# Substitutions in a minibinder against a cyclic nucleotide-binding domain-containing protein

The target is a cyclic nucleotide-binding domain-containing protein from Hyphomicrobiales.

Target sequence: MNRLTFRKGETISQRDTALTSLMIGRSGVVAIDERDDNETLELSRLAPGDFFGERGVLLGALEFADYRALTAAVIYEVPKDKIAQIMRERPAIAEELALLLDNRTRAEEALHRDDHPHASAHQLALSKRIRQLSMV

Starting binder: GPVVIEVEPEDDDYTYTLEYDSATDEFTFSIVDADGNEVVRTYPAATALRGIYEDIADNNPDITEEEFERVKSNVRYLYLMVIVQLAELQ

Here is the predicted structure of the unmutated complex.
Amino acid sequence: MNRLTFRKGETISQRDTALTSLMIGRSGVVAIDERDDNETLELSRLAPGDFFGERGVLLGALEFADYRALTAAVIYEVPKDKIAQIMRERPAIAEELALLLDNRTRAEEALHRDDHPHASAHQLALSKRIRQLSMV
Amino acid sequence: GPVVIEVEPEDDDYTYTLEYDSATDEFTFSIVDADGNEVVRTYPAATALRGIYEDIADNNPDITEEEFERVKSNVRYLYLMVIVQLAELQ
């Protein structure tokens, strides 16, 4: 597991990357951006406790969006081999973790299909409360 | 030993914790108020998230959808932090 740090404005991951790690927000806010030829559209935001990279880890799929540090951010990078080891050694955790990661993927696909980050306001409210609650 | 993660309350002094005990394969979820009073429940790992969500709903029948989603988000965060710590130990 690696602890990654990013300054405000840094790109964390570009679209069309097959991530091989689960990326878990420890602090800061991450923007999810869709780019086309002429513009960037912020689809959603990730708060501490949110994650990405499950598509690559579970399915080998490419990310559909850019991930950008909207604030200074800390991300825990958990390699898929470690995820696989945990799932193999702890079957009860594997079932709950797989369900949690699958639900996240469905929520992201629904948001992307809608082409608007209306869920961002809800996620921002939860992010704000989590940050104020302190997670250390 | 157990993995313990805390979530401090936003506007009050409640603290949420989630512990995992690999010897028993159980999660223990707790809420501690400002006075140090603790409400604690233990769940089999296979149903821990669902069990926690069901207990919160059952014991808070007037909880709003927004409040319940916030609690679920906090519990999800604690769960993922346990996974991070387990990955570190591996």

All structures and binding outcomes here come from computation rather than measurement.

## Round 1: E6H + V7M + A46V + E69M

With E6H + V7M + A46V + E69M, the binder is predicted to bind about as before. The starting design remains the reference, the best design so far, on which each round builds.

Binder Val46 rests against target Ala92 just as alanine does, and Met69 reaches target Glu109 with no net benefit. Positions 6 and 7, on the binder's first strand, make no lasting contact.

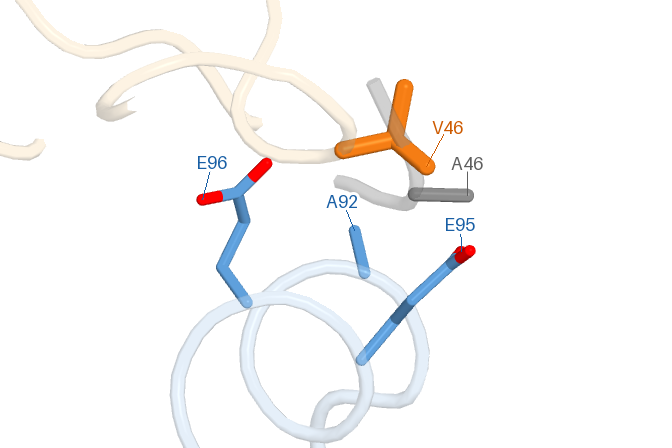
A46V near target Ala92, Glu95 and Glu96, with the old side chain gray, the new one orange and target residues blue. These views use one predicted model apiece and draw its polar contacts as dashes; a bond that most other predictions lack is treated as absent in the text.

## Round 2: D11V + D12E + V71L

Compared with the reference, D11V + D12E + V71L is predicted to roughly preserve affinity, and is not kept. The pose moves, but binder loop positions 11 and 12 and helix position 71 have no steady partner before or after, which probably explains the indifference.

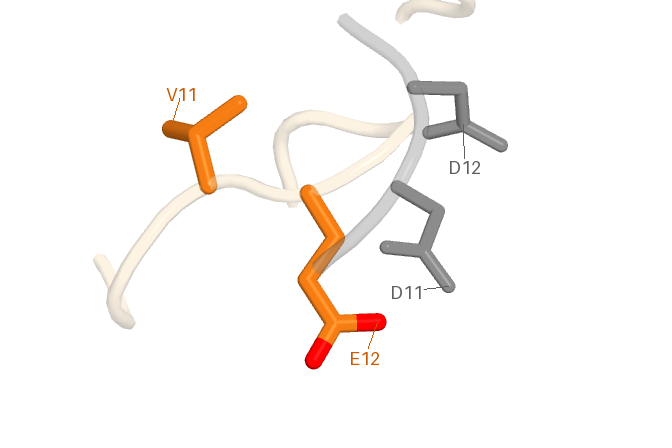
D11V and D12E, with the old binder overlaid on the new pose and no target residue close enough to draw.

## Round 3: A45S + L49I + I83L + Q90N

This set is worth a look, because it impairs predicted binding. The reference stays.

Binder Gln90 lies against target Gln85 and hydrogen-bonds to Glu89, whereas the shorter Asn90 only grazes them. That loss may outweigh the new packing of binder Ser45 on target Ile93 and of Leu83 on target Ile86 and Ile93. Binder Ile49 could also matter, since it gives up target Leu100 while gaining a backbone hydrogen bond to Glu96.

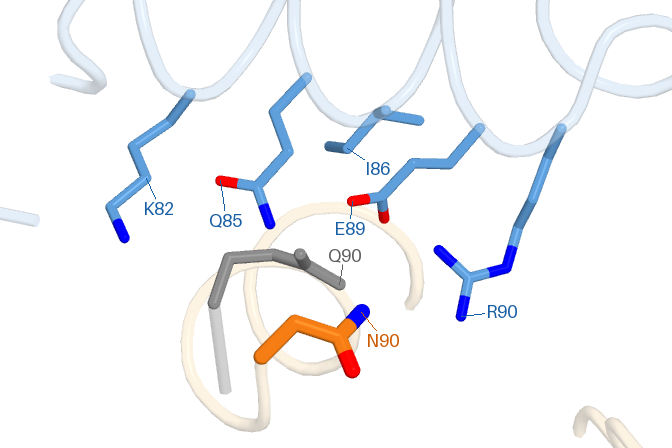
Q90N beside target Gln85, Glu89 and Arg90.

## Round 4: E8Y + P9I + A45H + Y77M

Carrying these substitutions, the binder is predicted to bind far less readily, so they are dropped. In the reference, binder Tyr77 covers target Pro48 and Gly49, and Ala45 sits close to target Ala92, Ile93 and Glu96. Histidine might crowd that spot, but the variant cannot be placed reliably, so the cause is open.

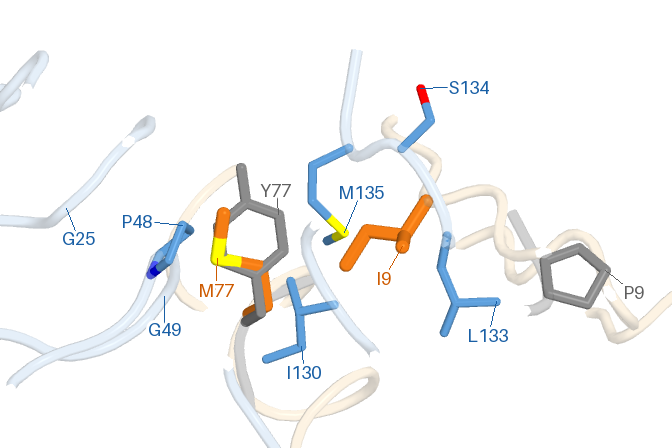
Y77M and P9I overlaid on the earlier pose, with target Pro48, Gly49 and Ile130.

## Round 5: E6W + L49K + L80M + V84T

Against the reference, this combination is expected to leave affinity about level, and is not adopted.

Binder Lys49 trades leucine's packing for a salt bridge with target Glu96, while binder Tyr79 settles onto target Leu100. Flexible Met80 keeps target Ile24 and Phe51, Thr84 keeps target Met1 and Tyr76, and Trp6 adds target Arg26. The hydrophobic contact appears rearranged without being improved.

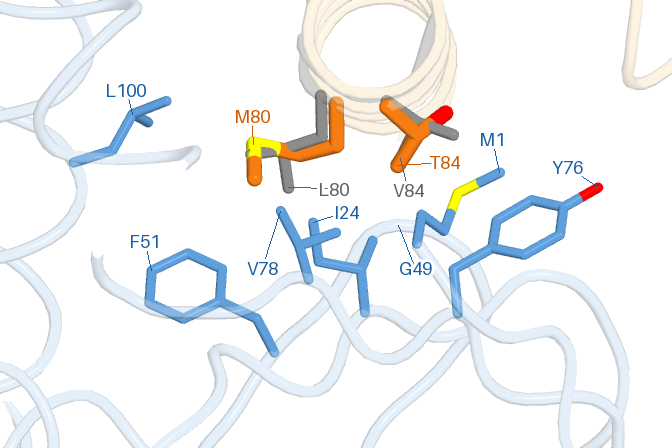
L80M and V84T among target Met1, Ile24, Phe51 and Tyr76.

## Round 6: Y20K + A46L + L80F

This trio deserves attention, because it sharply impairs modelled binding. It is discarded.

Binder Tyr20, on the second strand, normally hydrogen-bonds to target Arg90 and packs against it and Ile93. Lysine removes the ring and would put like charges together, while Phe80 adds bulk to the binder's second helix. Either could hurt, but there is no trustworthy pose to check.

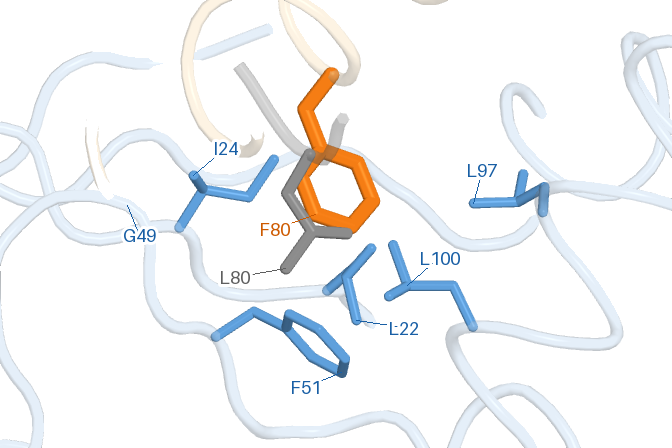
L80F near target Ile24, Phe51, Leu97 and Leu100.

## Round 7: E8L + E10R + A48S

With E8L + E10R + A48S, the binder is expected to bind much less readily, and the reference holds. Neither binder glutamate has a steady partner, and Ala48 only brushes target Glu96. The variant has no dependable placement, and the old contacts do not explain the loss.

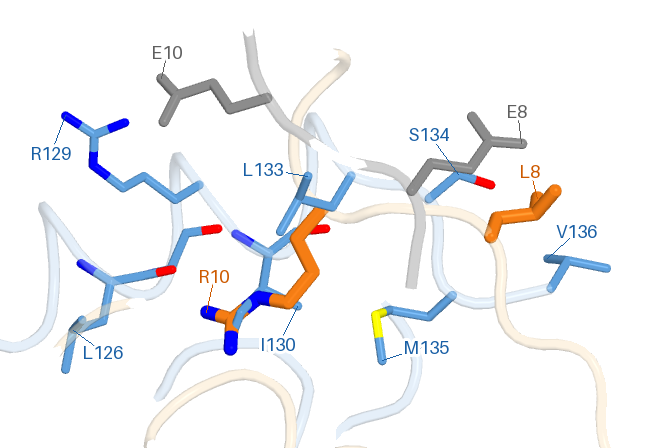
E10R and E8L overlaid on the earlier pose, near target Arg129, Ile130 and Leu133.

## Round 8: F27L + V84T + E88M

Relative to the reference, these substitutions are predicted to reduce affinity, so none is kept.

Binder Phe27 reaches target Ile93 from the third strand, and leucine loses that contact. Binder Thr84 moves from target Met1 and Tyr76 to Val78, Met88 retains target Met1, and Tyr77 slips off target Pro48. Since V84T is tolerated in round 5, the missing ring is a plausible suspect.

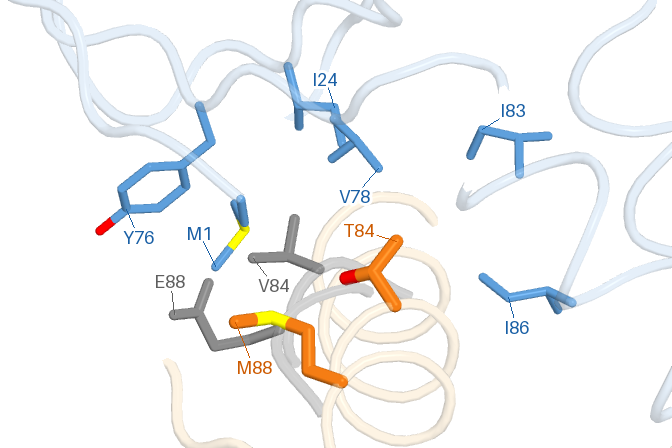
V84T and E88M with target Met1, Tyr76 and Val78.

## Round 9: E10S + T47A + R70K + S73T

This set is informative, because it hardly moves computed binding. The reference is unchanged. Binder Lys70 loses arginine's contact with target Leu126, suggesting that contact is dispensable. Position 47 still skims target Glu96, and binder positions 10 and 73 remain unengaged.

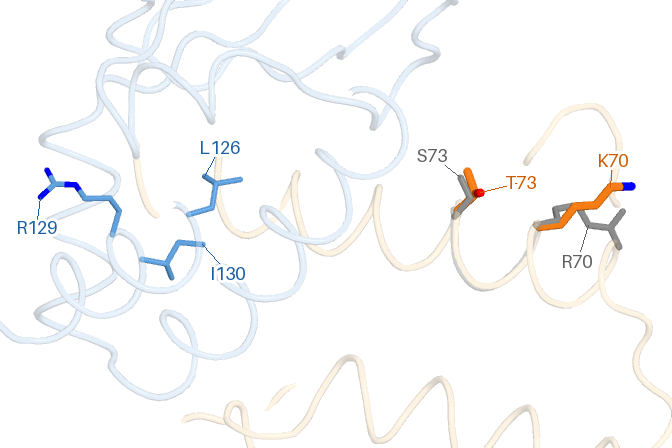
R70K and S73T near target Leu126, Arg129 and Ile130.

## Round 10: E8R + Y77M + L80R

Given E8R + Y77M + L80R, the binder is predicted to bind less readily, and the set is dropped.

Binder Met77 still meets target Pro48 and Gly49, and Arg8 finds no partner. Binder Arg80 keeps target Ile24 and Phe51 and hydrogen-bonds to the Gly49 backbone, but loses Leu100. Placing a charge in this greasy patch may cost more than the bond repays.

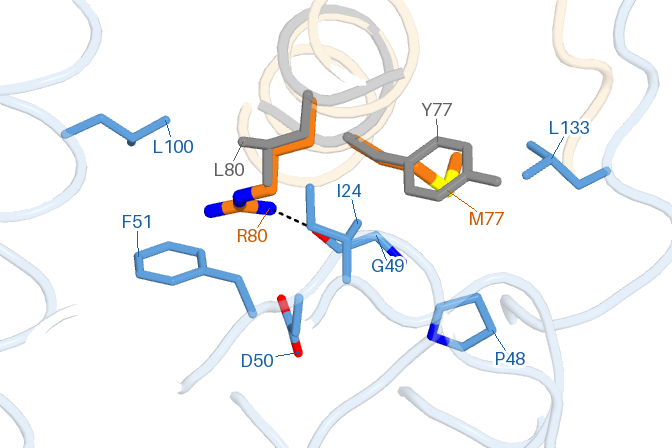
L80R and Y77M beside target Ile24, Pro48, Gly49 and Phe51.

## Round 11: E8R + A48K + R70Q + Y77W

Compared with the reference, this variant is predicted to lose a great deal of affinity and is set aside. Tryptophan at binder position 77 may fit poorly over target Pro48 and Gly49, but no credible pose emerges, and the other substitutions could share the blame.

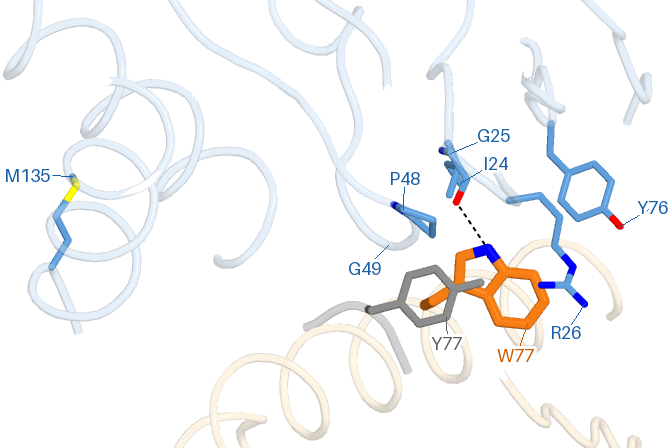
Y77W near target Arg26, Pro48 and Gly49.

## Round 12: Y20F + A46M + M81Y + I83E

This combination merits a look, because it severely impairs predicted binding. It goes no further.

Binder Ile83 normally lies against target Leu97, an unwelcoming neighbor for a carboxylate. Binder Phe20 also lacks tyrosine's hydroxyl for hydrogen bonding to target Arg90. Both explanations are inferred from the reference, as the variant's placement is uncertain.

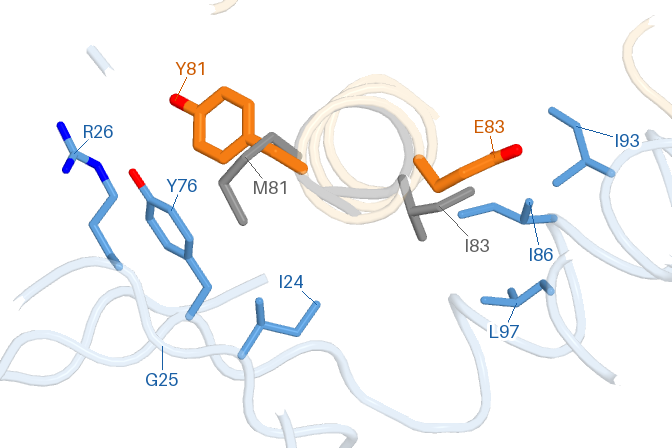
I83E and M81Y overlaid on the earlier pose, with target Tyr76, Ile93 and Leu97.

## Round 13: A48N + Y77V + Y79W + L80F

With these substitutions, the modelled binder binds far less readily, so the reference stands.

Binder Trp79 packs against target Ile93, Glu96 and Leu97, and Phe80 adds Leu97 too. However, the smaller Val77 loses target Gly49, and in the shifted pose binder Tyr20 stops packing against target Arg90 and Ile93, while Phe27 also leaves Ile93. Larger rings on the binder's helix may pry its sheet away from the target, a cost that new hydrogen bonds elsewhere apparently cannot offset.

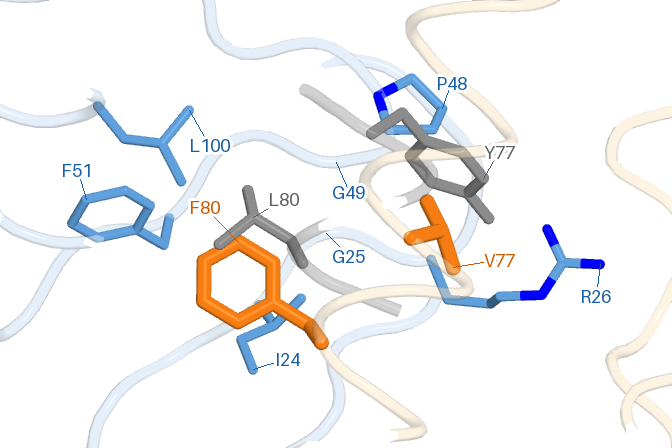
L80F and Y77V with target Ile24, Pro48, Gly49 and Phe51.

## Round 14: E10W + Y20W + A46K + S73I

Set against the reference, this group is expected to reduce affinity and is not retained. Binder Trp20 still packs against target Arg90 and Ile93 but lacks tyrosine's hydrogen bond, a possible cause. Binder Lys46 keeps target Ala92, Trp10 merely grazes target Pro48, and Ile73 has no steady partner.

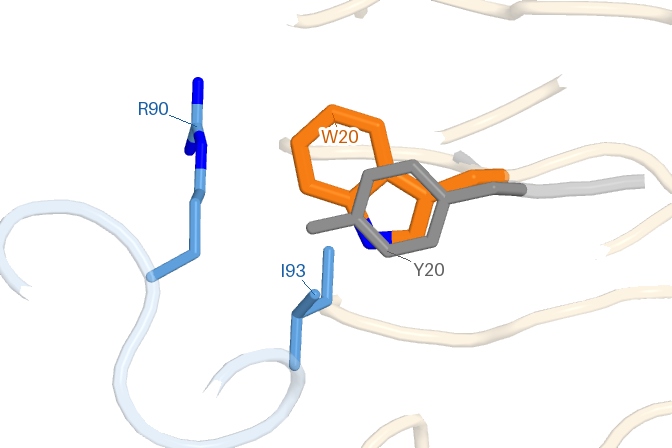
Y20W against target Arg90 and Ile93.

## Round 15: L49K + N74V + A87F

This trio is instructive, because it greatly impairs computed binding. The reference stays. Binder Ala87 sits just within reach of target Val78, Lys82 and Ile86, where phenylalanine may not fit. L49K is tolerated in round 5, which makes it a weaker suspect, though no reliable pose is available.

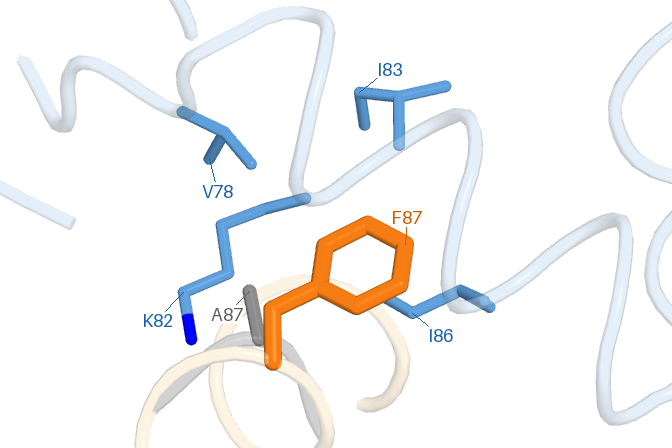
A87F overlaid on the earlier pose, among target Val78, Lys82, Ile83 and Ile86.

## Round 16: E6I + A48W + Q90L

Bearing E6I + A48W + Q90L, the binder is predicted to bind much as before, and nothing is carried forward.

Binder Leu90 gives up the hydrogen bond to target Glu89, but packs against Gln85 and Ile86 and makes a backbone hydrogen bond to Lys82. Binder Ile6 and Trp48 engage little or not at all. Elsewhere gains and losses may cancel: binder Leu80, for example, picks up target Gly49 but leaves Phe51.

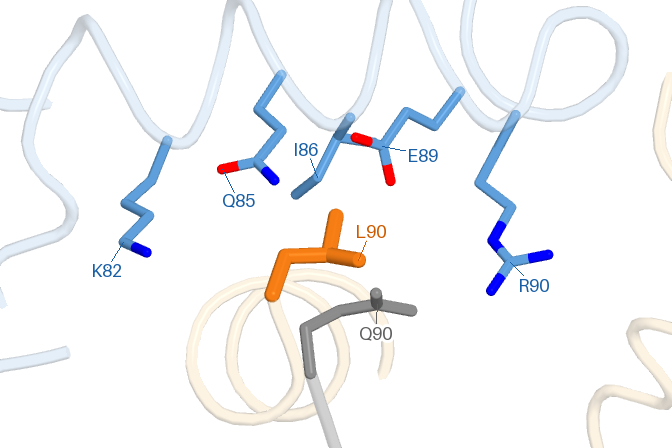
Q90L beside target Lys82, Gln85, Ile86 and Glu89.

## Round 17: Y14F + R41K + N74I

Compared with the reference, Y14F + R41K + N74I is predicted to enhance affinity. This variant becomes the new reference.

Binder Tyr14 has no stable contact from its loop, whereas Phe14 packs against target Ile130 and Arg131. Losing the hydroxyl may help the ring settle on nonpolar atoms there. Binder Lys41 only brushes target Met135, and Ile74 loses asparagine's faint contact with target Ile130. Phe14 is the likeliest contributor, but it is never tested alone.

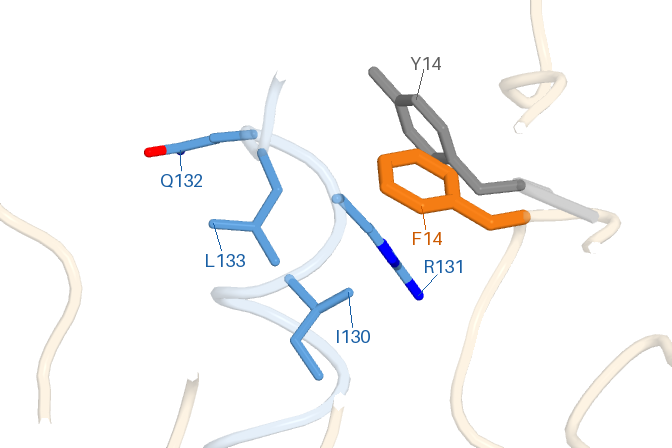
Y14F near target Ile130 and Arg131, with the old binder overlaid on the new pose.

## Round 18: D25E + A45T + A46P + Q90L

This set is worth examining, because it improves predicted binding over the round 17 reference. All four substitutions are kept.

Binder Leu90 sheds glutamine's hydrogen bonds to target Gln85 and Glu89, keeps its backbone bond to Lys82, and now packs against Lys82 as well as Gln85. Binder Glu25 and Pro46 touch the target only lightly, and Thr45 has no steady contact.

As the pose moves, binder Tyr20 regains its hydrogen bond to target Arg90, Arg50 gains a backbone hydrogen bond to target Glu96, and Leu80 reaches target Gly49. Binder Tyr77 loses a hydrogen bond to target Arg26, and Leu86 leaves target Arg90. Proline may stiffen the loop before the binder's first helix and help reseat it. Q90L also appears in the neutral round 16, so the credit stays with the combination.

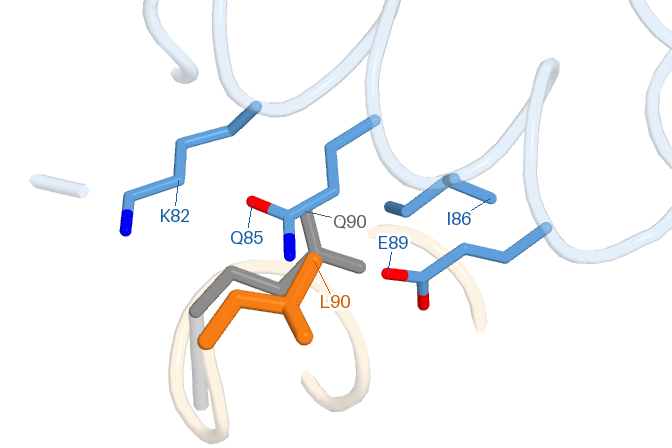
Q90L near target Lys82, Gln85 and Glu89, with the old binder overlaid on the new pose.

## The resulting design

The best design carries Y14F + D25E + R41K + A45T + A46P + N74I + Q90L. It is predicted to bind far better than the start, with a confidently modelled interface.

Final binder: GPVVIEVEPEDDDFTYTLEYDSATEEFTFSIVDADGNEVVKTYPTPTALRGIYEDIADNNPDITEEEFERVKSIVRYLYLMVIVQLAELL

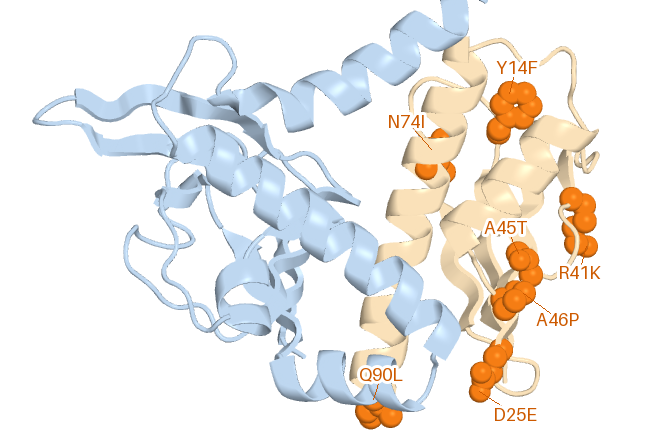
The final complex, with the target pale blue, the binder pale orange and side chains that differ from the start as orange spheres.

## What this target wants from a binder

The predictions favor a largely hydrophobic face on the binder's second helix. Binder Tyr77 covers target Arg26, Pro48 and Gly49. Binder Leu80, Met81 and Val84 share the patch around target Ile24, Phe51 and Tyr76, while Tyr79, Ile83 and Leu86 meet target Leu100, Ile93 and Ile86, respectively. Medium-sized nonpolar side chains seem to suit binder positions 80 and 83.

On the binder's sheet, the favored residues are Tyr20 and Phe27, with their rings on target Ile93 and the tyrosine hydrogen-bonded to Arg90. Polar contacts complete the fit: binder residues 48 to 50 make backbone hydrogen bonds to target Glu96, and binder Arg50 and Arg76 form salt bridges with target Glu95 and Asp50. Binder Phe14, Pro46 and Leu90 belong to favorable combinations, although Phe14's packing is not among the final design's steady contacts.

The predictions disfavor binders with charge at 80 or 83, phenylalanine at 80 or 87, or replacements for Tyr20, Phe27 or Tyr77. Each of those changes comes bundled with others, so treat the individual warnings as inferences.